A nanobody against an Ancylobacter carrier domain, change by change

What marks out this binding site? A serine at the start of a helix, between an aspartate and a leucine: in carrier proteins, this is the serine that takes up the phosphopantetheine arm. The target is a carrier domain-containing protein from Ancylobacter, and the binder is a nanobody (VHH). Nobody has made or assayed any binder described here; the structures and the effects on binding are all computer predictions.

Target: MLPTHTAVTEWMLQYIASTLELDRSAVALDARFDSYGLDSLEVAVMVGLLEDEFSLEMMEEEKQAVPSIEGIVVALVNGGKVQEG
Starting design: QVQLVESGGGVVQTGDSLMLSCTVSGHKEKMHKPGWFRQTPRKQREFVAAIIGHAAQIIYGNSVKGRFTVSRDNAKNMVYLRMNSLKPEDTAVYFCAVGSGQVQSVNSWGMNVYWGQGTQVTVSS

How should the residue names be read? Each chain is numbered sequentially from its first residue, so the serine is the target's S40. Its neighbors D39, L41 and E42 belong to the target too. Each mutant is compared with the reference, the best design so far, and the reference changes only where the text says so.

1. The first mutant combines P34->A + I59->L + N112->Y. In the reference, P34 (CDR1) just grazes the target's L41, I59 (CDR2) packs against L49, and the backbone of N112 (CDR3) hydrogen-bonds to S40. How does the trio fare?

Prediction: It is expected to reduce affinity strongly. The model finds no pose it trusts, so there are no new contacts to read, and the three changes cannot be told apart.

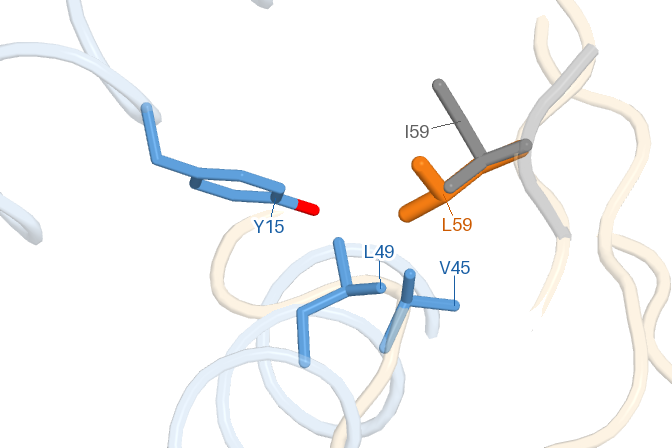
I59->L, with the mutant laid onto the reference's pose: old side chain gray, new one orange, target residues Y15, V45 and L49 blue. Only one of the repeated predictions is pictured each time, with dashes for its possible hydrogen bonds; the discussion ignores those that don't recur across predictions.

2. Now P34->F + G53->R + A55->D. P34 grazes L41, the backbone of G53 (CDR2) hydrogen-bonds to E42, and A55 (CDR2) lies lightly against E21. Does adding an aromatic ring and two charges matter?

Prediction: The mutant is predicted to be neutral. F34 still only brushes L41, while R53 and D55 settle on nothing. An arginine near the acidic E42 might seem promising, but opposite charge alone evidently does not secure a contact in the model.

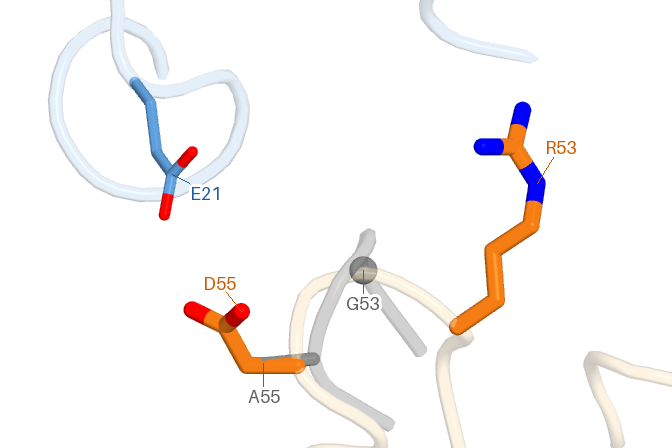
G53->R and A55->D, with the old binder laid onto the new pose, near target residue E21.

3. What if the mutant carries G53->L + G99->Y + N112->G? G53 offers its backbone hydrogen bond to E42, G99 (CDR3) skims S40 and L41, and N112 offers a backbone hydrogen bond to S40.

Prediction: This one is computed to be highly unfavorable. No reliable pose emerges. Two glycines gain large side chains while a third position loses its own, and the result does not say which change does the harm.

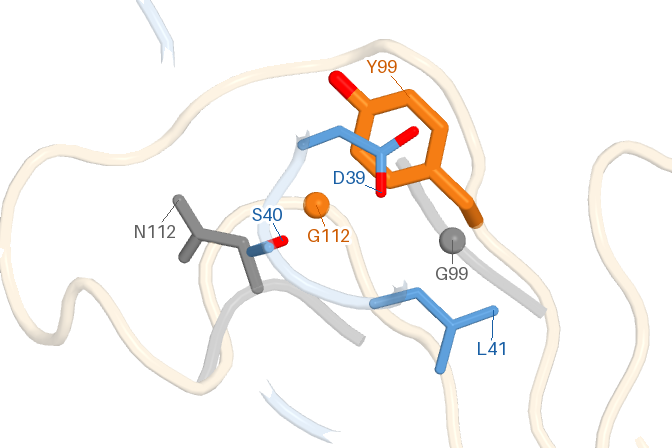
G99->Y and N112->G beside target residues D39, S40 and L41.

4. The next mutant makes P34->I + S105->R + N112->Y. P34 and N112 have the contacts already described, and S105 (CDR3) lightly meets R32 and P67. Is the combination tolerated?

Prediction: A large loss of affinity is expected, again without a dependable pose. S105->R brings a positive charge toward the target's positively charged R32, which may not help, but its share of the effect is not isolated.

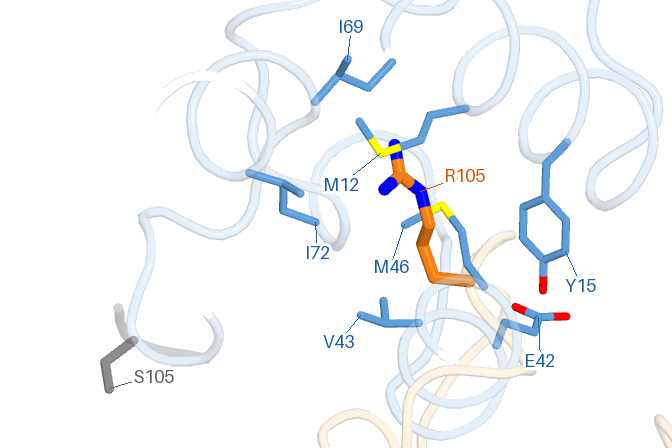
S105->R, with the mutant laid onto the reference's pose, and target residues M12, Y15, E42, V43, M46, I69 and I72.

5. Would the opposite charge do better at that position? This mutant has G53->T + S105->D + G110->A. G53 bonds to E42 through its backbone, S105 lightly meets R32 and P67, and G110 (CDR3) has no steady contact.

Prediction: The set is predicted to be deleterious, though a pose survives. T53 no longer holds E42, D105 merely grazes R32, and A110 touches nothing steadily. Elsewhere, I52 drops Y15 and Q57 drops its hydrogen bond to S18. The acid does not gain a firm hold on R32, but no single change can be blamed.

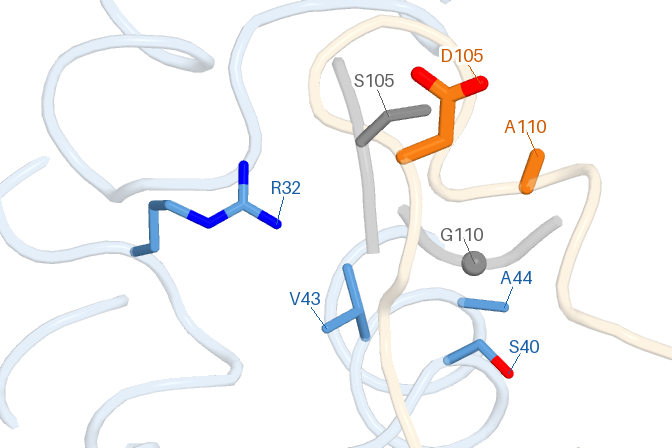
S105->D and G110->A, with target residues R32, S40, V43 and A44.

6. What does K33->S do on its own? K33 (CDR1) forms salt bridges with D39 and E42 and packs against E42.

Prediction: Alone, this change is expected to reduce affinity greatly. S33 hydrogen-bonds to D39 and packs on L41, but no longer reaches E42. The likely reason is that a short, neutral side chain cannot replace a long, positive one between two acids.

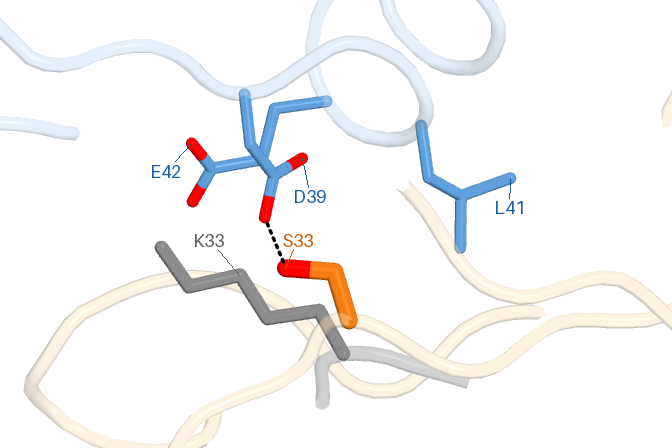
K33->S among target residues D39, L41 and E42.

7. Consider Q57->S + G99->I + V113->T. The Q57 side chain (CDR2) hydrogen-bonds to the backbone of S18, G99 skims S40 and L41, and V113 (CDR3) packs on the same two residues. Can all three change together?

Prediction: The mutant is computed to be strongly unfavorable, with no pose worth trusting. Q57 becomes shorter, G99 greasier and V113 more polar; the contacts cannot say which matters most.

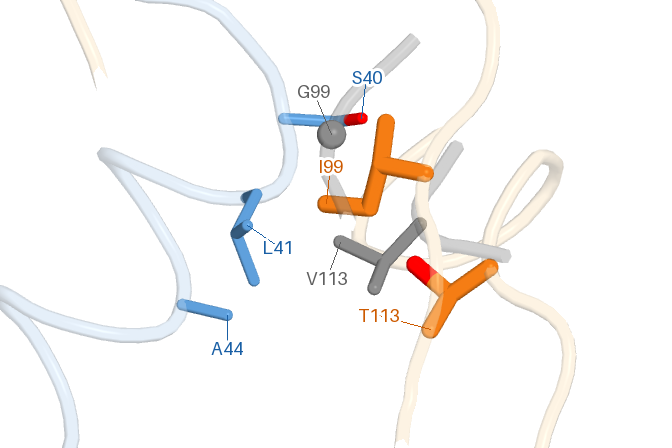
G99->I and V113->T near target residues S40, L41 and A44.

8. Here the changes are G99->L + G101->S + N112->L, all in CDR3. G99 skims S40 and L41, G101 lightly touches D39 and S40, and N112 gives S40 a backbone hydrogen bond. What follows?

Prediction: A severe drop in affinity is expected, and the binding pose is lost. Two of the changes put oily leucines near the polar S40, a plausible but unproven source of trouble.

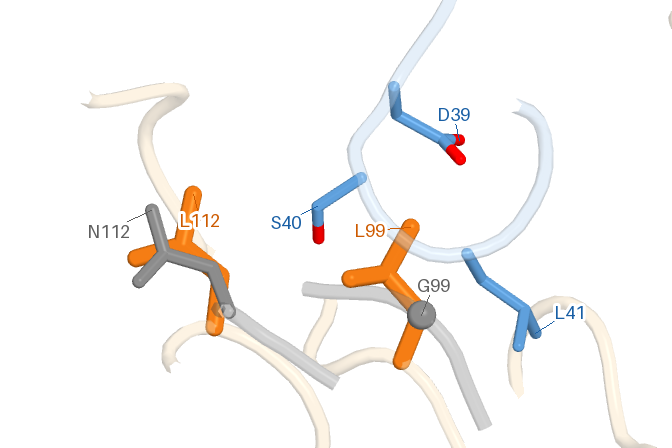
G99->L and N112->L around target residues D39, S40 and L41.

9. How does G53->A + S105->R + G110->S compare? The old residues are as before: G53 on E42, S105 lightly on R32 and P67, and G110 on nothing steady.

Prediction: It is predicted to be highly deleterious. A53 and S110 have no steady contact, and R105 only grazes R32. I52 loses its packing on Y15 and V45, and Q57 its bond to S18. Like charges repel, so R105 probably gains little from R32, though the trio hides its individual effect.

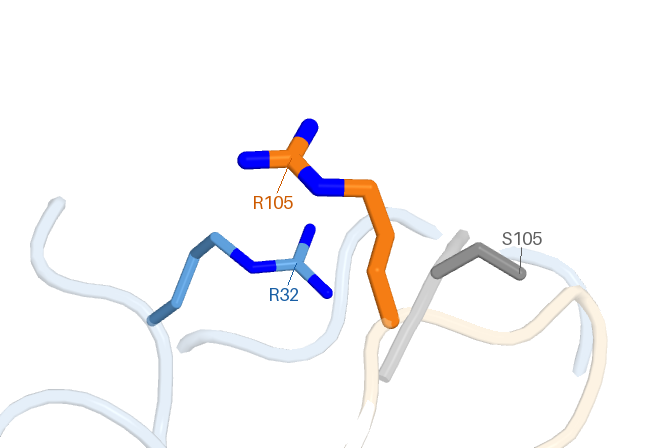
S105->R facing target residue R32.

10. Does one extra carbon matter in N107->Q? N107 (CDR3) makes slight contact with Q64.

Prediction: This change is predicted to be neutral. Q107 makes the same slight contact. K33 loses its salt bridge with D39 but keeps the one with E42. Since both side chains end in the same amide group, a small effect is unsurprising.

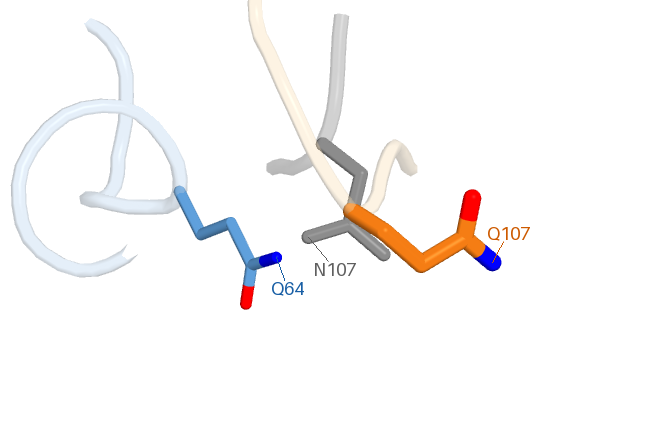
N107->Q beside target residue Q64.

11. K33 changes again, in K33->T + I59->R + Q104->N. K33 pairs with D39 and E42, I59 packs on L49, and Q104 (CDR3) lightly touches R32 and D34. Is the outcome like that of K33->S?

Prediction: No, the trio is computed to be about neutral. T33 hydrogen-bonds to E42 and packs on L41 and E42; R59 hydrogen-bonds to T19 and packs on V45 and L49; N104 touches R32 and P67. Unlike S33, T33 keeps hold of E42, which may soften the loss of charge, but the partner changes could also compensate.

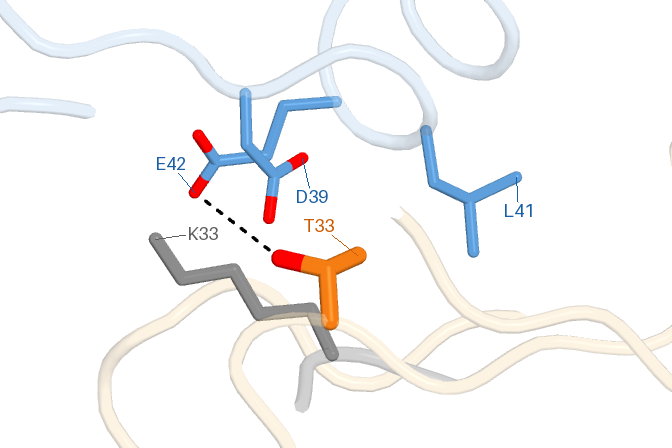
K33->T with target residues D39, L41 and E42.

12. What does G99->L do by itself? G99 lies lightly against S40 and L41.

Prediction: Even alone, it is expected to reduce affinity drastically, and no credible pose remains. An oily side chain probably suits the polar surface around D39 and S40 poorly.

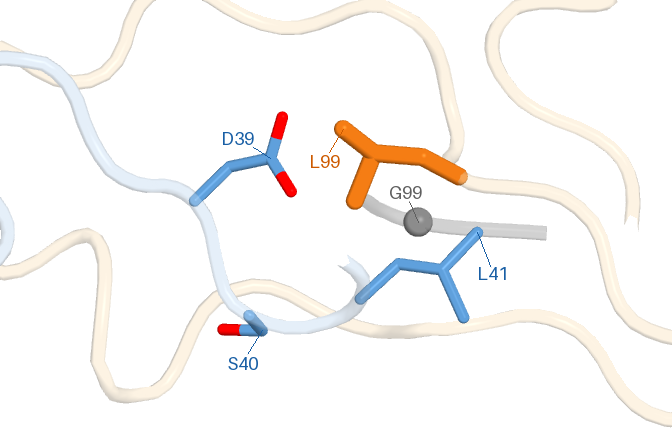
G99->L near target residues D39, S40 and L41.

13. The next mutant has H54->K + S105->P + V113->I. H54 (CDR2) shares a backbone hydrogen bond with T19 and packs on E21, S105 lightly meets R32 and P67, and V113 packs on S40 and L41. What do they do together?

Prediction: The set is predicted to be beneficial, and it becomes the new reference. K54 keeps the T19 bond and packs on L20 and E21, P105 packs on R32, and I113 stays on S40 and L41. Lysine's positive charge suits the acidic E21, though the gain belongs to the trio as a whole.

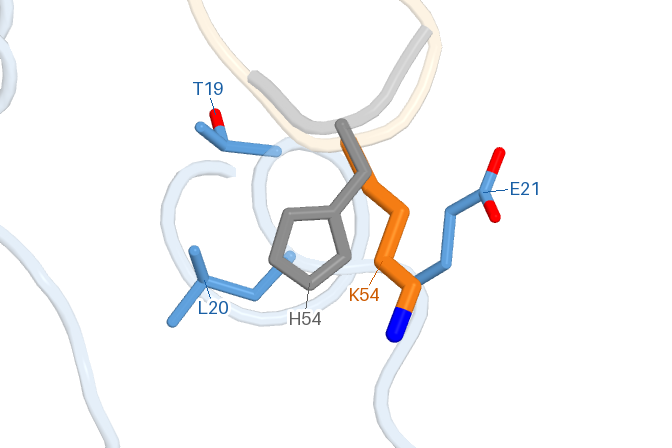
H54->K near target residues T19, L20 and E21.

14. With those three changes in place, what does Q57->L do? The Q57 side chain now hydrogen-bonds to the backbone of both S18 and T19.

Prediction: The change is computed to be unfavorable. L57 finds no steady partner, and K54 loses its T19 bond and its packing on E21. Leucine's side chain cannot hydrogen-bond, which likely contributes.

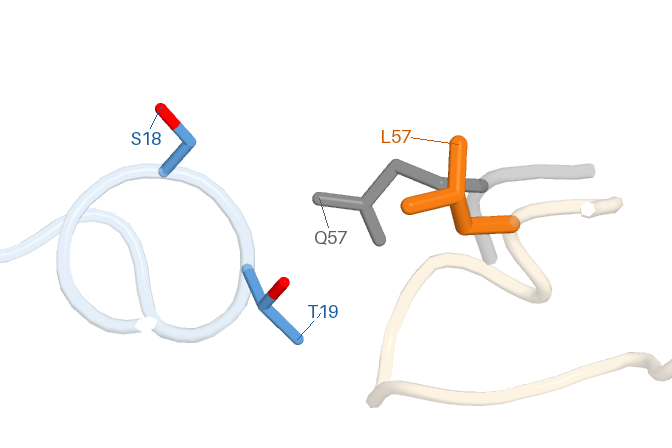
Q57->L beside target residues S18 and T19.

15. Can new CDR3 packing make up for a missing lysine? The mutant is K33->S + V103->L + N112->L. K33 pairs with D39 and E42, V103 packs on D34, and N112 barely meets S40.

Prediction: It is expected to reduce affinity heavily. L103 packs on D34, S40 and P67, and L112 gains a backbone hydrogen bond to S40, yet S33 reaches only D39 and L41. The missing partner for E42 fits the result of K33->S alone, although the other changes may add to the harm.

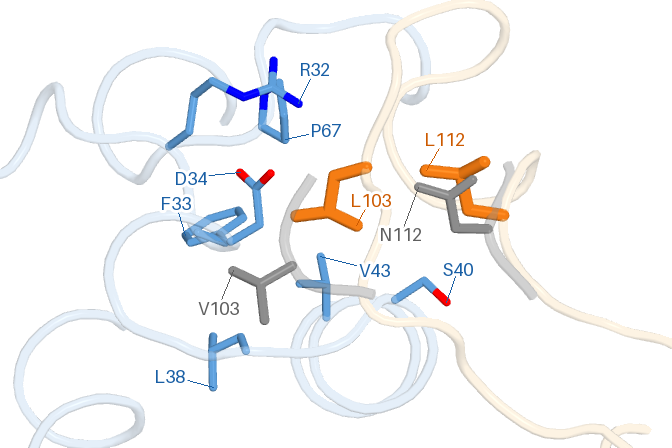
V103->L and N112->L, with the old binder laid onto the new pose, and target residues R32, F33, D34, L38, S40, V43 and P67.

16. Now G99->D + V103->L + S108->G, all in CDR3. G99 grazes L41, V103 packs on D34, and S108 grazes K63. How does an acid next to D39 behave?

Prediction: The mutant is expected to enhance affinity and becomes the reference. The D99 side chain hydrogen-bonds to the backbone of S40 and packs on D39, despite the like charge there. L103 now only brushes D34, and G108 grazes K63 and Q64. A polar side chain may suit this spot better than an oily one, but the trio shares the credit.

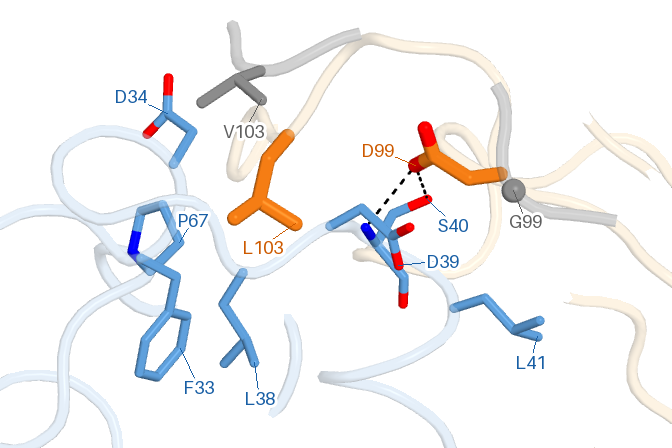
G99->D and V103->L, with the old binder laid onto the new pose, and target residues F33, D34, L38, D39, S40, L41 and P67.

17. Are oily residues interchangeable? This mutant makes I52->M + A97->V + I113->L. I52 (CDR2) packs on Y15, E42 and V45, A97 (CDR3) grazes L41, and I113 packs on S40 and L41.

Prediction: The swap is predicted to be severely deleterious. M52 packs on L41, E42 and V45 but not Y15, V97 still grazes L41, and L113 keeps both partners. These modest shifts do not explain so large a loss.

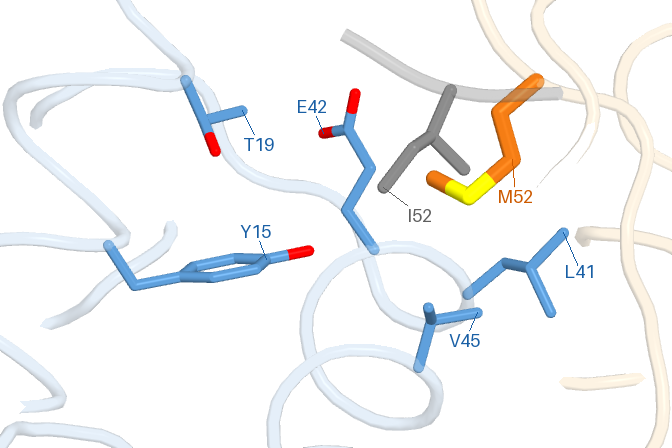
I52->M with target residues Y15, T19, L41, E42 and V45.

18. Finally, M111->E alone. M111 (CDR3) has no steady contact with the target. Can such a residue matter?

Prediction: It is computed to be favorable, and this mutant becomes the reference. E111 touches nothing steadily either. Elsewhere, D99 adds a hydrogen bond to the backbone of L41, Q104 one to the backbone of D34, and V106 a backbone bond to R32, while I52 leaves Y15. Any benefit is therefore probably indirect, and the contacts do not show how it arises.

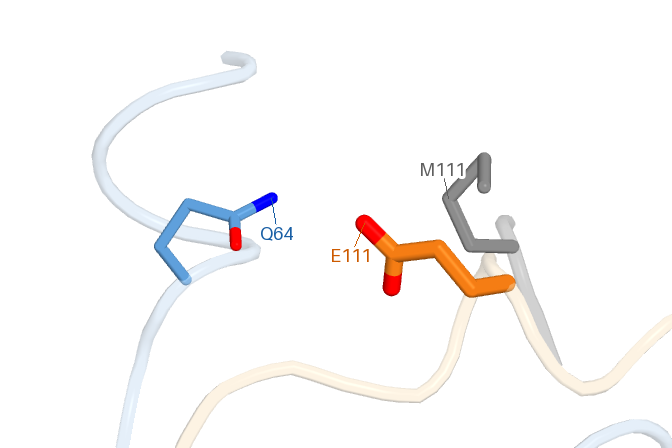
M111->E near target residue Q64.

Which design ends up best? The last reference, with H54->K + G99->D + V103->L + S105->P + S108->G + M111->E + V113->I. It is predicted to be far better than the starting design.

Final design: QVQLVESGGGVVQTGDSLMLSCTVSGHKEKMHKPGWFRQTPRKQREFVAAIIGKAAQIIYGNSVKGRFTVSRDNAKNMVYLRMNSLKPEDTAVYFCAVDSGQLQPVNGWGENIYWGQGTQVTVSS

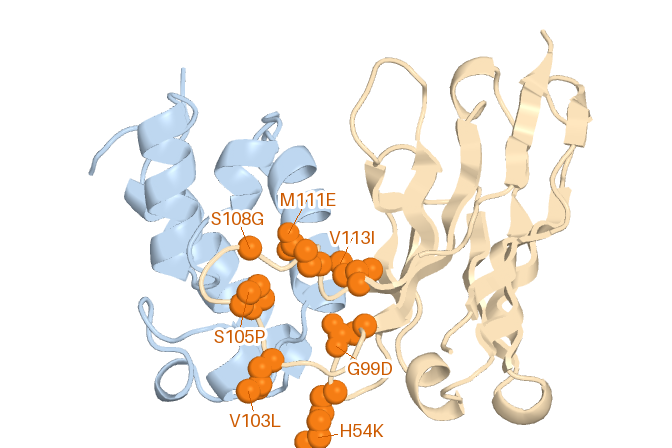
The whole final complex, with the target pale blue, the binder pale orange and the side chains that differ from the start as orange spheres.

What does this target want from a binder? The predictions favor a long, positive side chain at position 33, between D39 and E42. Serine there is strongly unfavorable even alone; threonine is tolerated only in one three-change set.

At position 99, beside D39 and S40, they favor aspartate, seen within a successful trio, and warn against leucine, which fails alone. Position 57 favors glutamine, whose side chain can bond to the backbone of S18 and T19; leucine is worse there.

The oily patch around L41, V45 and L49 is met by F37, F47, I52 and I59. W109 covers V43, V47 and I72. The framework residues and W109 were never changed, so their importance is inferred from contacts alone. At 113, valine and isoleucine both serve, while threonine and leucine appear only in failing sets.

Lysine at 54, near E21, and proline at 105, near R32, belong to a favorable trio. Arginine and aspartate at 105 occur only in unfavorable sets. Changes at N112 also appear only in failing sets, so keeping it is the cautious choice. G53 is less clear, since arginine there sits in a neutral set and other replacements in worse ones. And M111->E is a reminder that a residue without direct contact can still shift the prediction.